# Nanobody mutations against a bacterial DUF5678 domain

A tryptophan on a helix, with acidic residues close by, marks this site on a bacterial DUF5678 domain-containing protein. The structures and binding outcomes here are all computed, and none has been measured.

Target sequence: MLKRGTPEFERYWEDQEWALDHYTELMAQYLDQWVAVVNKQVVAAGEGIKEARRVAKEKTGEEHIPVIFLEGSFRVY

Starting nanobody: DVQLQESGGGLVQAGGSLRLSCAASGSISDPFFMGWWRQAPGKEREFVARIRFDGRTKLADSVKGRFTISIDSAENTLALQMNRLKPEDTAVYYCFALDNRIYWGQGTQVTVSS

Here is the predicted structure of the unmutated complex.
Amino acid sequence: MLKRGTPEFERYWEDQEWALDHYTELMAQYLDQWVAVVNKQVVAAGEGIKEARRVAKEKTGEEHIPVIFLEGSFRVY
Amino acid sequence: DVQLQESGGGLVQAGGSLRLSCAASGSISDPFFMGWWRQAPGKEREFVARIRFDGRTKLADSVKGRFTISIDSAENTLALQMNRLKPEDTAVYYCFALDNRIYWGQGTQVTVSS
Repeated sequence: MLKRGTPEFERYWEDQEWALDHYTELMAQYLDQWVAVVNKQVVAAGEGIKEARRVAKEKTGEEHIPVIFLEGSFRVY
Repeated sequence: DVQLQESGGGLVQAGGSLRLSCAASGSISDPFFMGWWRQAPGKEREFVARIRFDGRTKLADSVKGRFTISIDSAENTLALQMNRLKPEDTAVYYCFALDNRIYWGQGTQVTVSS
């Protein structure tokens, strides 16, 4: 369980924030894909959120990984 | 799903102030980033400000000291207080939110005349 104030919680936020800061360049590489981010790097990507999370967990051993969809439309949701 | 609706835009003279609001509908159950981007005619969209749900903020250098971002904790309402406005701040301002997806509002026009 991810708890506030722990190093794991802060890393999740940092990785999520990294993805936001690099959203345009990530979208250029991973258009319409789910990307899993650990330690400010994309460690898995795919067309399904569950698979991207599973692969990322296998590679890194992390329990709580932000997985973000890179939507091709950047203007209006 | 989250839907975002901006309000508070308008015409203001240089040196003036405006307060933008962004109402979120739908469930935002986890801590998320919310914030603002803007786009002037003929220019690329640029970052303005964001806030982590725990209150930590970041502002673009061009607006530091003039703009303040906040969340009204009671209402799921994001706000952007814009002071000492300049003609260069003229743009369509878009609210955004990020969880596993990025959500955008429709935009609200801010026009700063000299």

Numbering runs sequentially along each chain, without an antibody scheme. All mutations are in the nanobody. Each mutant is built on and compared with the current lead, initially the starting design, and its mutations carry forward only if it takes over as lead.

## 1. Pro31 and Phe32

With tyrosine in place of Pro31 and methionine in place of Phe32, computed binding is about unchanged. In CDR1, Tyr31 trades proline's contact with target Trp13 for packing against target Phe9 and Tyr12. Methionine, like the phenylalanine before it, only grazes that tryptophan.

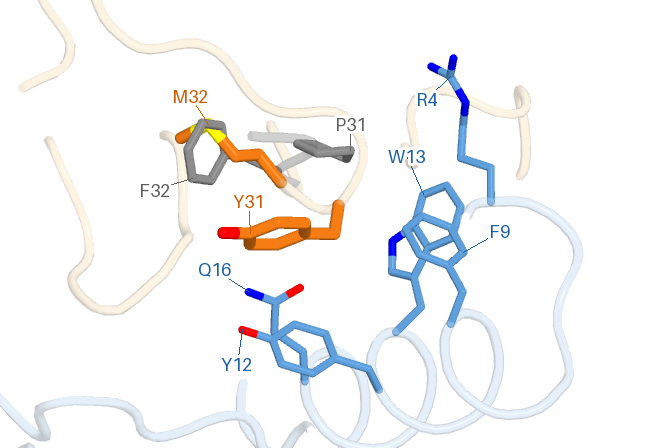
Tyrosine in place of Pro31 and methionine in place of Phe32 near target Phe9, Tyr12 and Trp13, with old side chains gray, new ones orange and target residues blue. In every panel, a dashed line is a polar contact in that particular model; only those that persist from model to model count as bonds in the text.

## 2. Arg101

Threonine in place of Arg101 makes predicted binding much weaker. This CDR3 arginine lies against target Trp34 and Phe69, whereas threonine reaches only Trp34, and the pose shifts. A long side chain probably helps to span both rings.

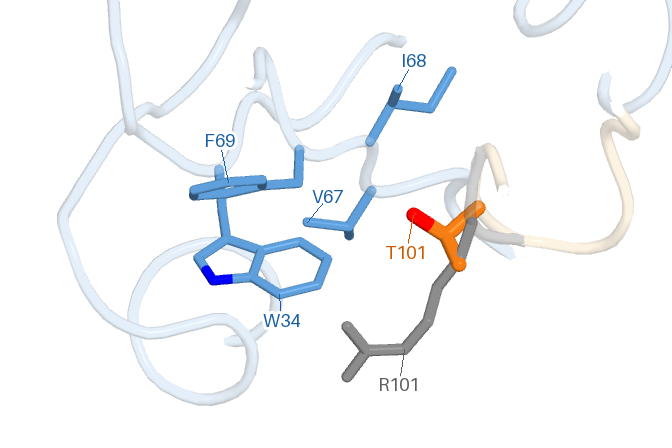
Threonine in place of Arg101 near target Trp34 and Phe69, with the old binder overlaid on the new pose.

## 3. Phe53 and Leu98

Tyrosine in place of Phe53, with threonine in place of Leu98, gives a far poorer predicted binder. In CDR2, Tyr53 gains packing on target Arg4 and Phe9 and a hydrogen bond to target Glu10. In CDR3, the smaller, more polar Thr98 keeps target Leu20 but loses target Ile68. The pose shifts, and either mutation could be responsible.

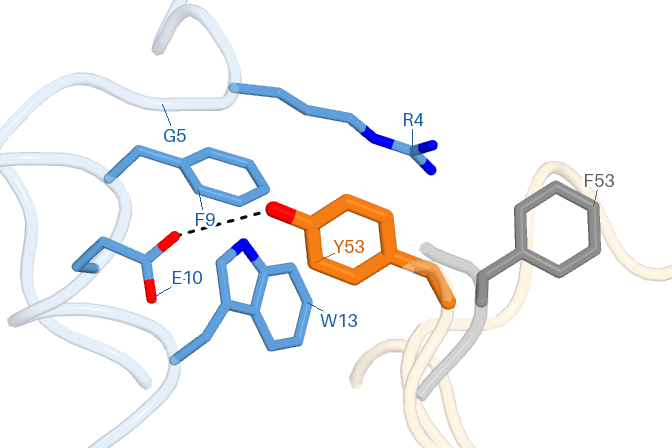
Tyrosine in place of Phe53 near target Arg4, Phe9 and Glu10.

## 4. Phe53

Asparagine in place of Phe53 is predicted to be advantageous, and this mutant becomes the current lead. Both side chains merely brush target Arg4 and Trp13, so the contacts do not explain the gain.

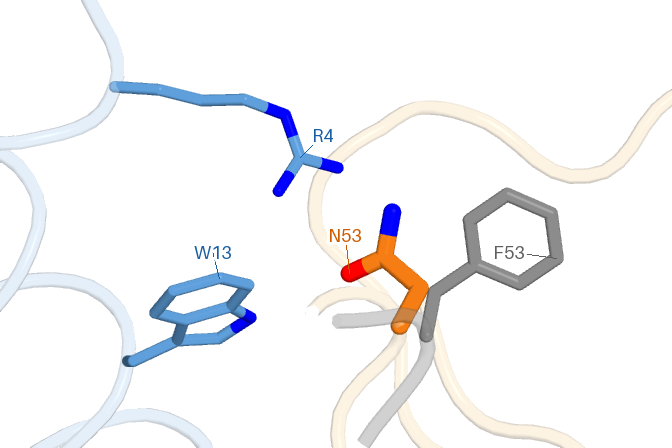
Asparagine in place of Phe53 near target Arg4 and Trp13.

## 5. Arg50 and Arg101

Alanine in place of Arg50 and tyrosine in place of Arg101 send computed binding sharply down. Alanine removes CDR2 salt bridges to target Glu17 and Asp21, while tyrosine preserves the packing on target Trp34 and Phe69. The missing charge is the likelier cause, though it is not tested alone.

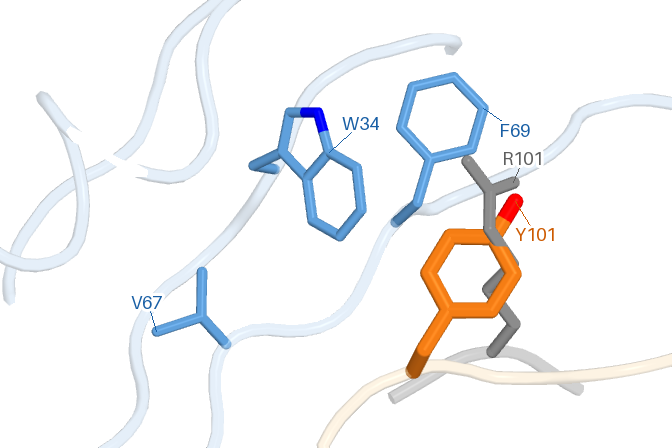
Tyrosine in place of Arg101 near target Trp34 and Phe69.

## 6. Asp30

Predicted binding is much weaker with arginine in place of Asp30. The CDR1 aspartate forms a salt bridge with target Arg4, but its replacement finds no steady partner. The neighboring Pro31 also leaves target Phe9, Tyr12 and Trp13. Repulsion between the arginines may push the loop away.

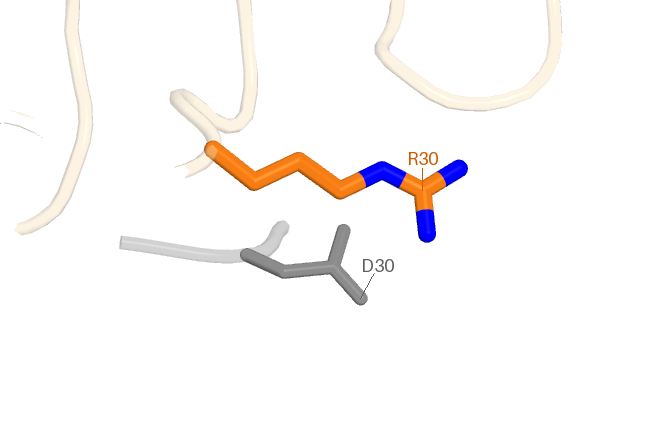
Arginine in place of Asp30, with the old binder overlaid on the new pose and no target residue near enough to draw.

## 7. Phe32

Aspartate in place of Phe32 is predicted to be tolerated, with no clear gain. It packs against target Trp13 and Gln16, which phenylalanine hardly reaches, and hydrogen-bonds to the glutamine. The pose shifts, binder Asp54 takes over target Arg4 from binder Asp30, and binder Pro31 loses some packing. Gains and losses seem to cancel.

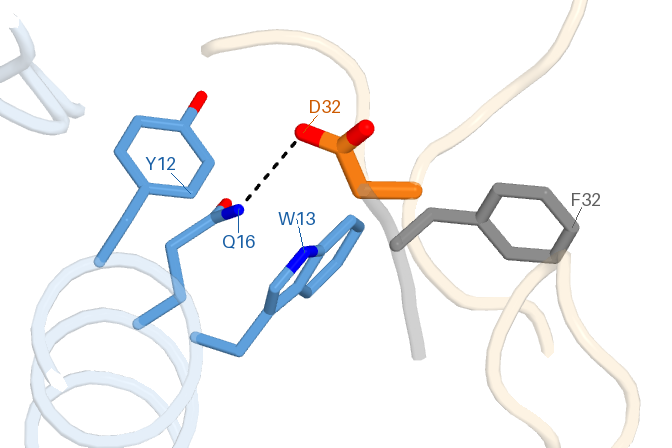
Aspartate in place of Phe32 near target Trp13 and Gln16.

## 8. Phe32 and Arg101

Histidine in place of Phe32, with valine in place of Arg101, is predicted to be severely damaging. Position 32 stays at the fringe of the interface, while Val101 loses target Phe69 and scarcely meets target Trp34. The resemblance to Thr101 suggests that the short side chain is the problem.

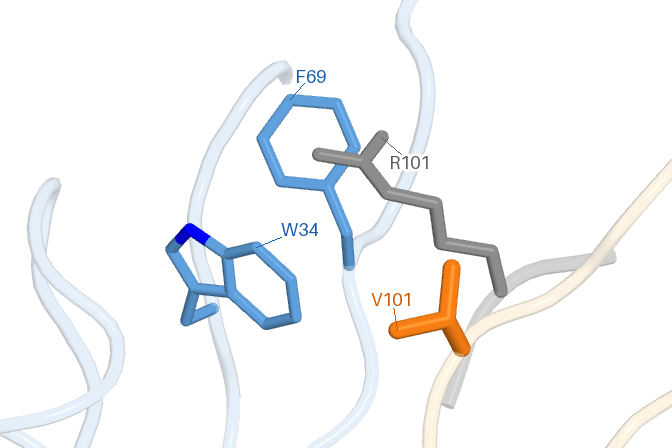
Valine in place of Arg101 near target Trp34 and Phe69.

## 9. Pro31 and Asn100

Computed binding goes down with phenylalanine in place of Pro31 and glycine in place of Asn100. In the current lead, proline rests against target Phe9, Tyr12 and Trp13, and its backbone hydrogen-bonds to target Gln16. Phe31 holds none of these. In CDR3, glycine keeps the backbone pairing with target Phe69 but loses asparagine's hydrogen bond to the target Val67 backbone. Both losses may contribute.

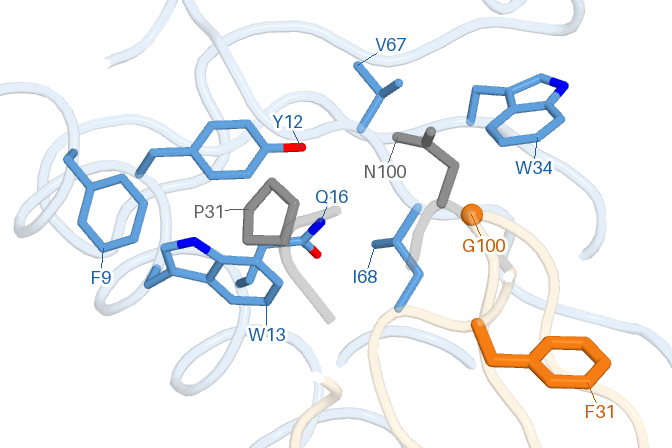
Phenylalanine in place of Pro31 and glycine in place of Asn100 near target Phe9, Tyr12, Trp13 and Val67.

## 10. Ile102

Alanine in place of Ile102 yields a poorer predicted binder. Both pack on target Tyr23 from CDR3, but a lone methyl group presumably buries less of the ring.

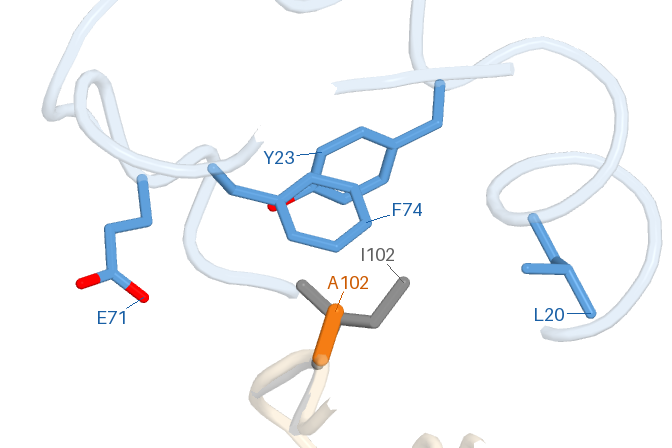
Alanine in place of Ile102 near target Leu20 and Tyr23.

## 11. Pro31

Leucine in place of Pro31 drives computed binding far down. Although hydrophobic, leucine makes no lasting target contact, and binder Asp30 loses its salt bridge to target Arg4. Proline's compact, rigid ring may help seat CDR1, although the earlier Tyr31 mutant shows that another arrangement is possible.

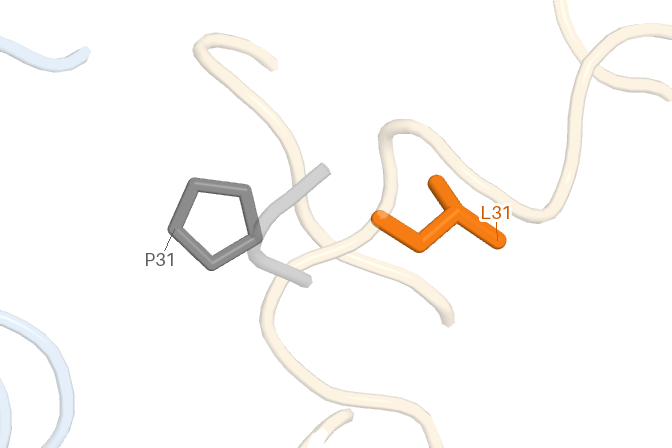
Leucine in place of Pro31, with the old binder overlaid on the new pose and no target residue near enough to draw.

## 12. Phe33 and Asn53

With tyrosine in place of Phe33 and aspartate in place of Asn53, predicted binding is far weaker. In CDR1, Tyr33 keeps target Trp13 and Glu17 but loses target Gln16 and Leu20, perhaps because its hydroxyl fits poorly. Asp53 gains a salt bridge to target Arg4 and packing on Trp13, yet these do not rescue the pair.

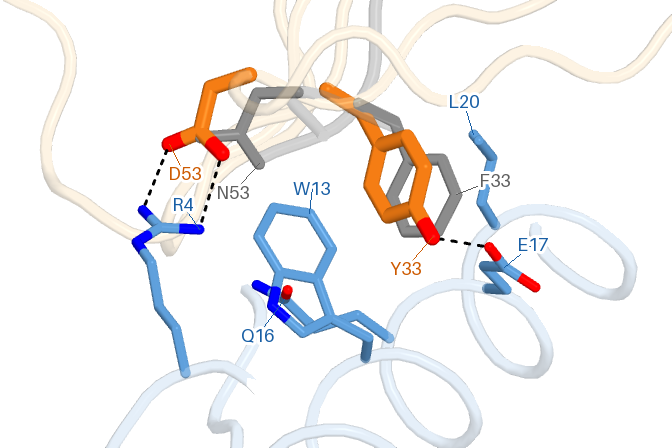
Tyrosine in place of Phe33 and aspartate in place of Asn53 near target Arg4, Trp13, Gln16 and Leu20.

## 13. Pro31

Serine in place of Pro31 is predicted to be damaging. It retains the contacts with target Tyr12, Trp13 and Gln16, but target Phe9 drops away, as does binder Asp30's salt bridge. A small residue appears to reproduce only part of proline's fit.

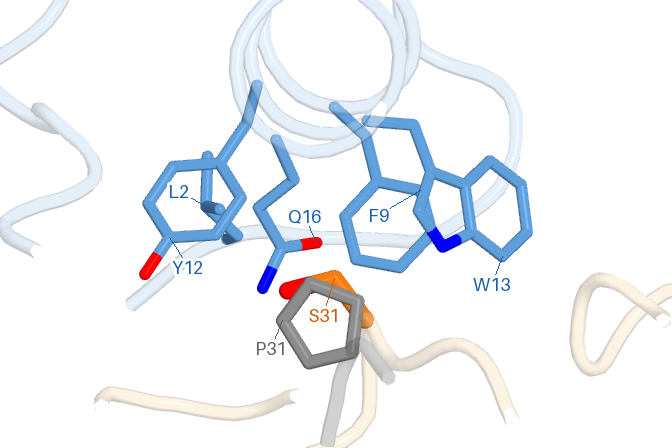
Serine in place of Pro31 near target Phe9, Tyr12, Trp13 and Gln16.

## 14. Phe33

Proline in place of Phe33 makes predicted binding weaker. Phenylalanine covers target Trp13, Gln16, Glu17 and Leu20, while proline touches only Leu20 and the pose shifts. It probably lacks the reach to lie along this helix.

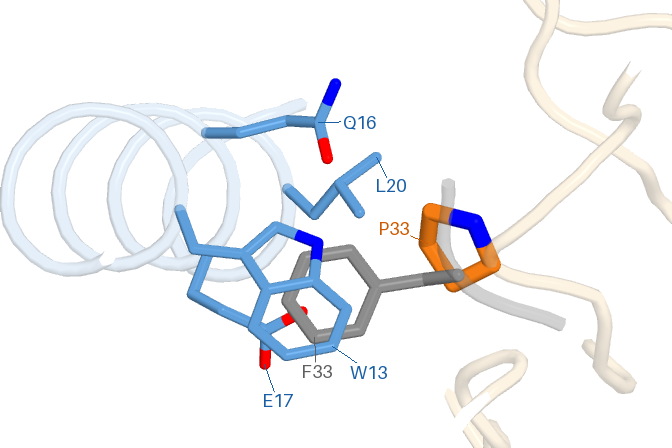
Proline in place of Phe33 near target Trp13, Gln16, Glu17 and Leu20.

## 15. Phe33 and Leu98

With leucine in place of Phe33 and phenylalanine in place of Leu98, computed binding goes up, and the pair joins Asn53 in the current lead. Leu33 gives up target Trp13 but keeps Gln16, Glu17 and Leu20. Phe98 extends from target Leu20 to Gln16 and Ile68, and binder Arg52 gains a salt bridge to target Glu17. Moving bulk from CDR1 to CDR3 may improve the fit, but neither mutation is tested alone.

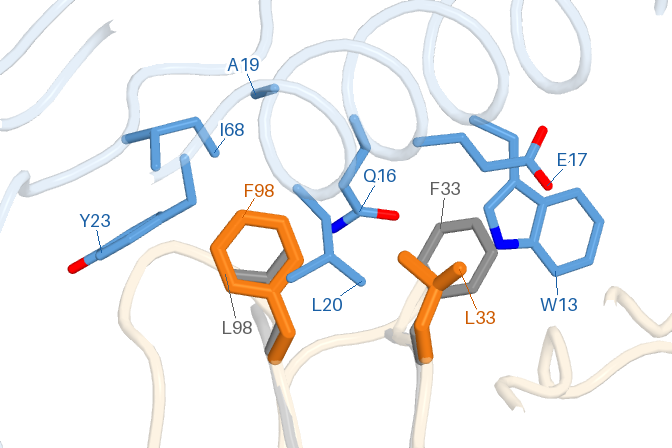
Leucine in place of Phe33 and phenylalanine in place of Leu98 near target Gln16, Glu17, Leu20 and Ile68.

## 16. Pro31 and Arg56

Tryptophan in place of Pro31, with histidine in place of Arg56, is a much poorer predicted binder. Neither new residue holds a steady target contact. Proline's aromatic packing and the CDR2 arginine's salt bridge to target Glu10 both vanish, so their effects cannot be separated.

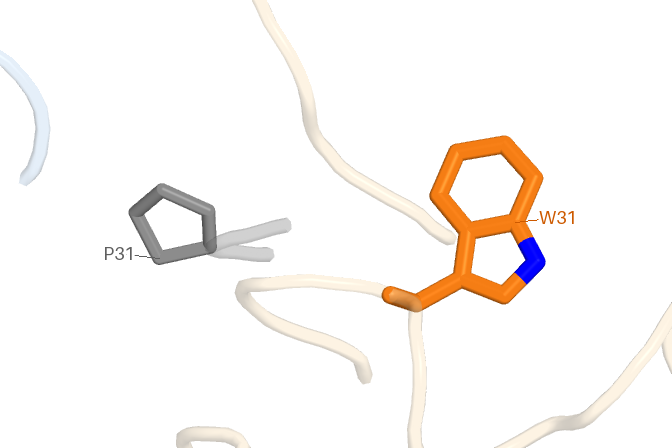
Tryptophan in place of Pro31, with the old binder overlaid on the new pose and no target residue near enough to draw.

## 17. Pro31 and Ile102

Computed binding drops steeply with valine in place of Pro31 and glutamine in place of Ile102. Glutamine still packs on target Tyr23, but valine loses proline's contacts, and binder Leu33 leaves target Gln16 and Glu17. This points toward a displaced CDR1, without clearing the polar glutamine.

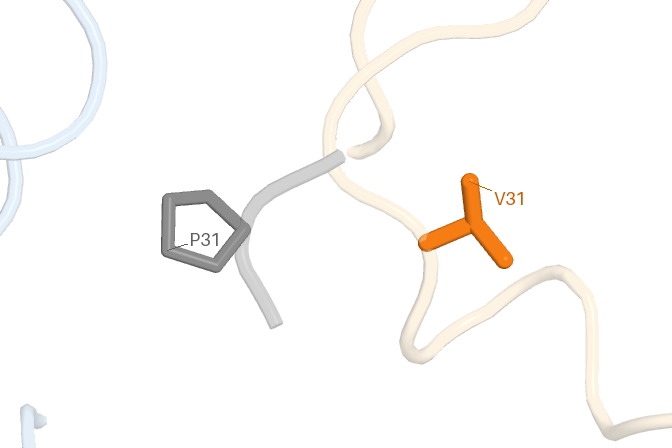
Valine in place of Pro31, with the old binder overlaid on the new pose and no target residue near enough to draw.

## 18. Phe32 and Asn100

Tryptophan in place of Phe32 and alanine in place of Asn100 leave predicted binding much weaker. Trp32 gains packing on target Trp13, and Ala100 on target Trp34. However, alanine cannot make asparagine's hydrogen bond to target Val67, and binder Pro31 loses its bond to target Gln16. The new packing apparently fails to compensate.

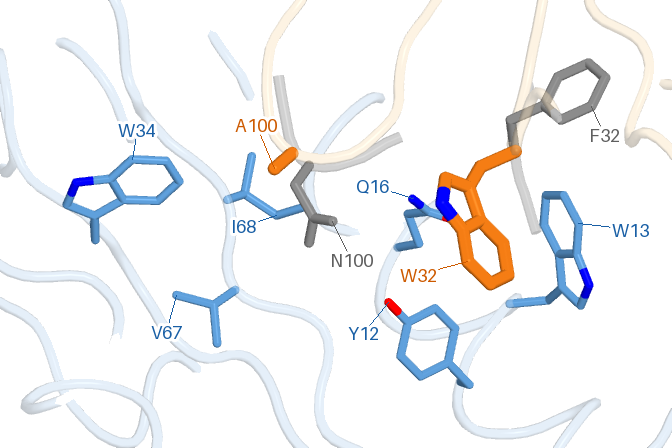
Tryptophan in place of Phe32 and alanine in place of Asn100 near target Trp13, Gln16, Trp34 and Val67.

## What the target wants from a binder

The best design is mutant 15, which carries Leu33, Asn53 and Phe98. Its predicted binding is far stronger than that of the starting design, and its interface is modelled with confidence.

Final nanobody: DVQLQESGGGLVQAGGSLRLSCAASGSISDPFLMGWWRQAPGKEREFVARIRNDGRTKLADSVKGRFTISIDSAENTLALQMNRLKPEDTAVYYCFAFDNRIYWGQGTQVTVSS

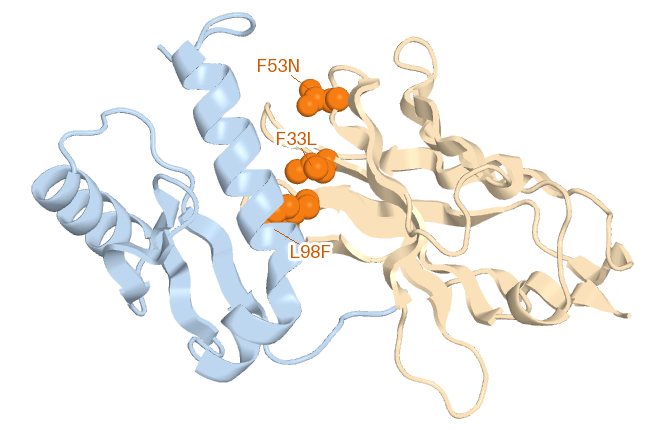
The whole final complex, with the target pale blue, the binder pale orange and side chains that differ from the start as orange spheres.

Along the target's helix, the predictions favor binder Pro31 against Phe9, Tyr12 and Trp13, and the hydrophobic binder pair Leu33 and Phe98 around Leu20. They also favor complementary charge: binder Asp30 faces target Arg4, while binder Arg50, Arg52, Arg56 and Lys58 meet target Glu10, Glu17 and Asp21. Neutral asparagine is preferred to phenylalanine at binder position 53, for unclear reasons.

In CDR3, the predictions favor Asn100 bonding to the target's strand backbone, long Arg101 across target Trp34 and Phe69, and a substantial hydrophobic side chain at 102 against target Tyr23.

They argue against a positive charge at binder position 30, most replacements of Pro31, proline at 33, short side chains at 101 and 102 and, less certainly, removing the CDR2 arginines or Asn100. New contacts offer little predicted benefit when they come at the expense of these.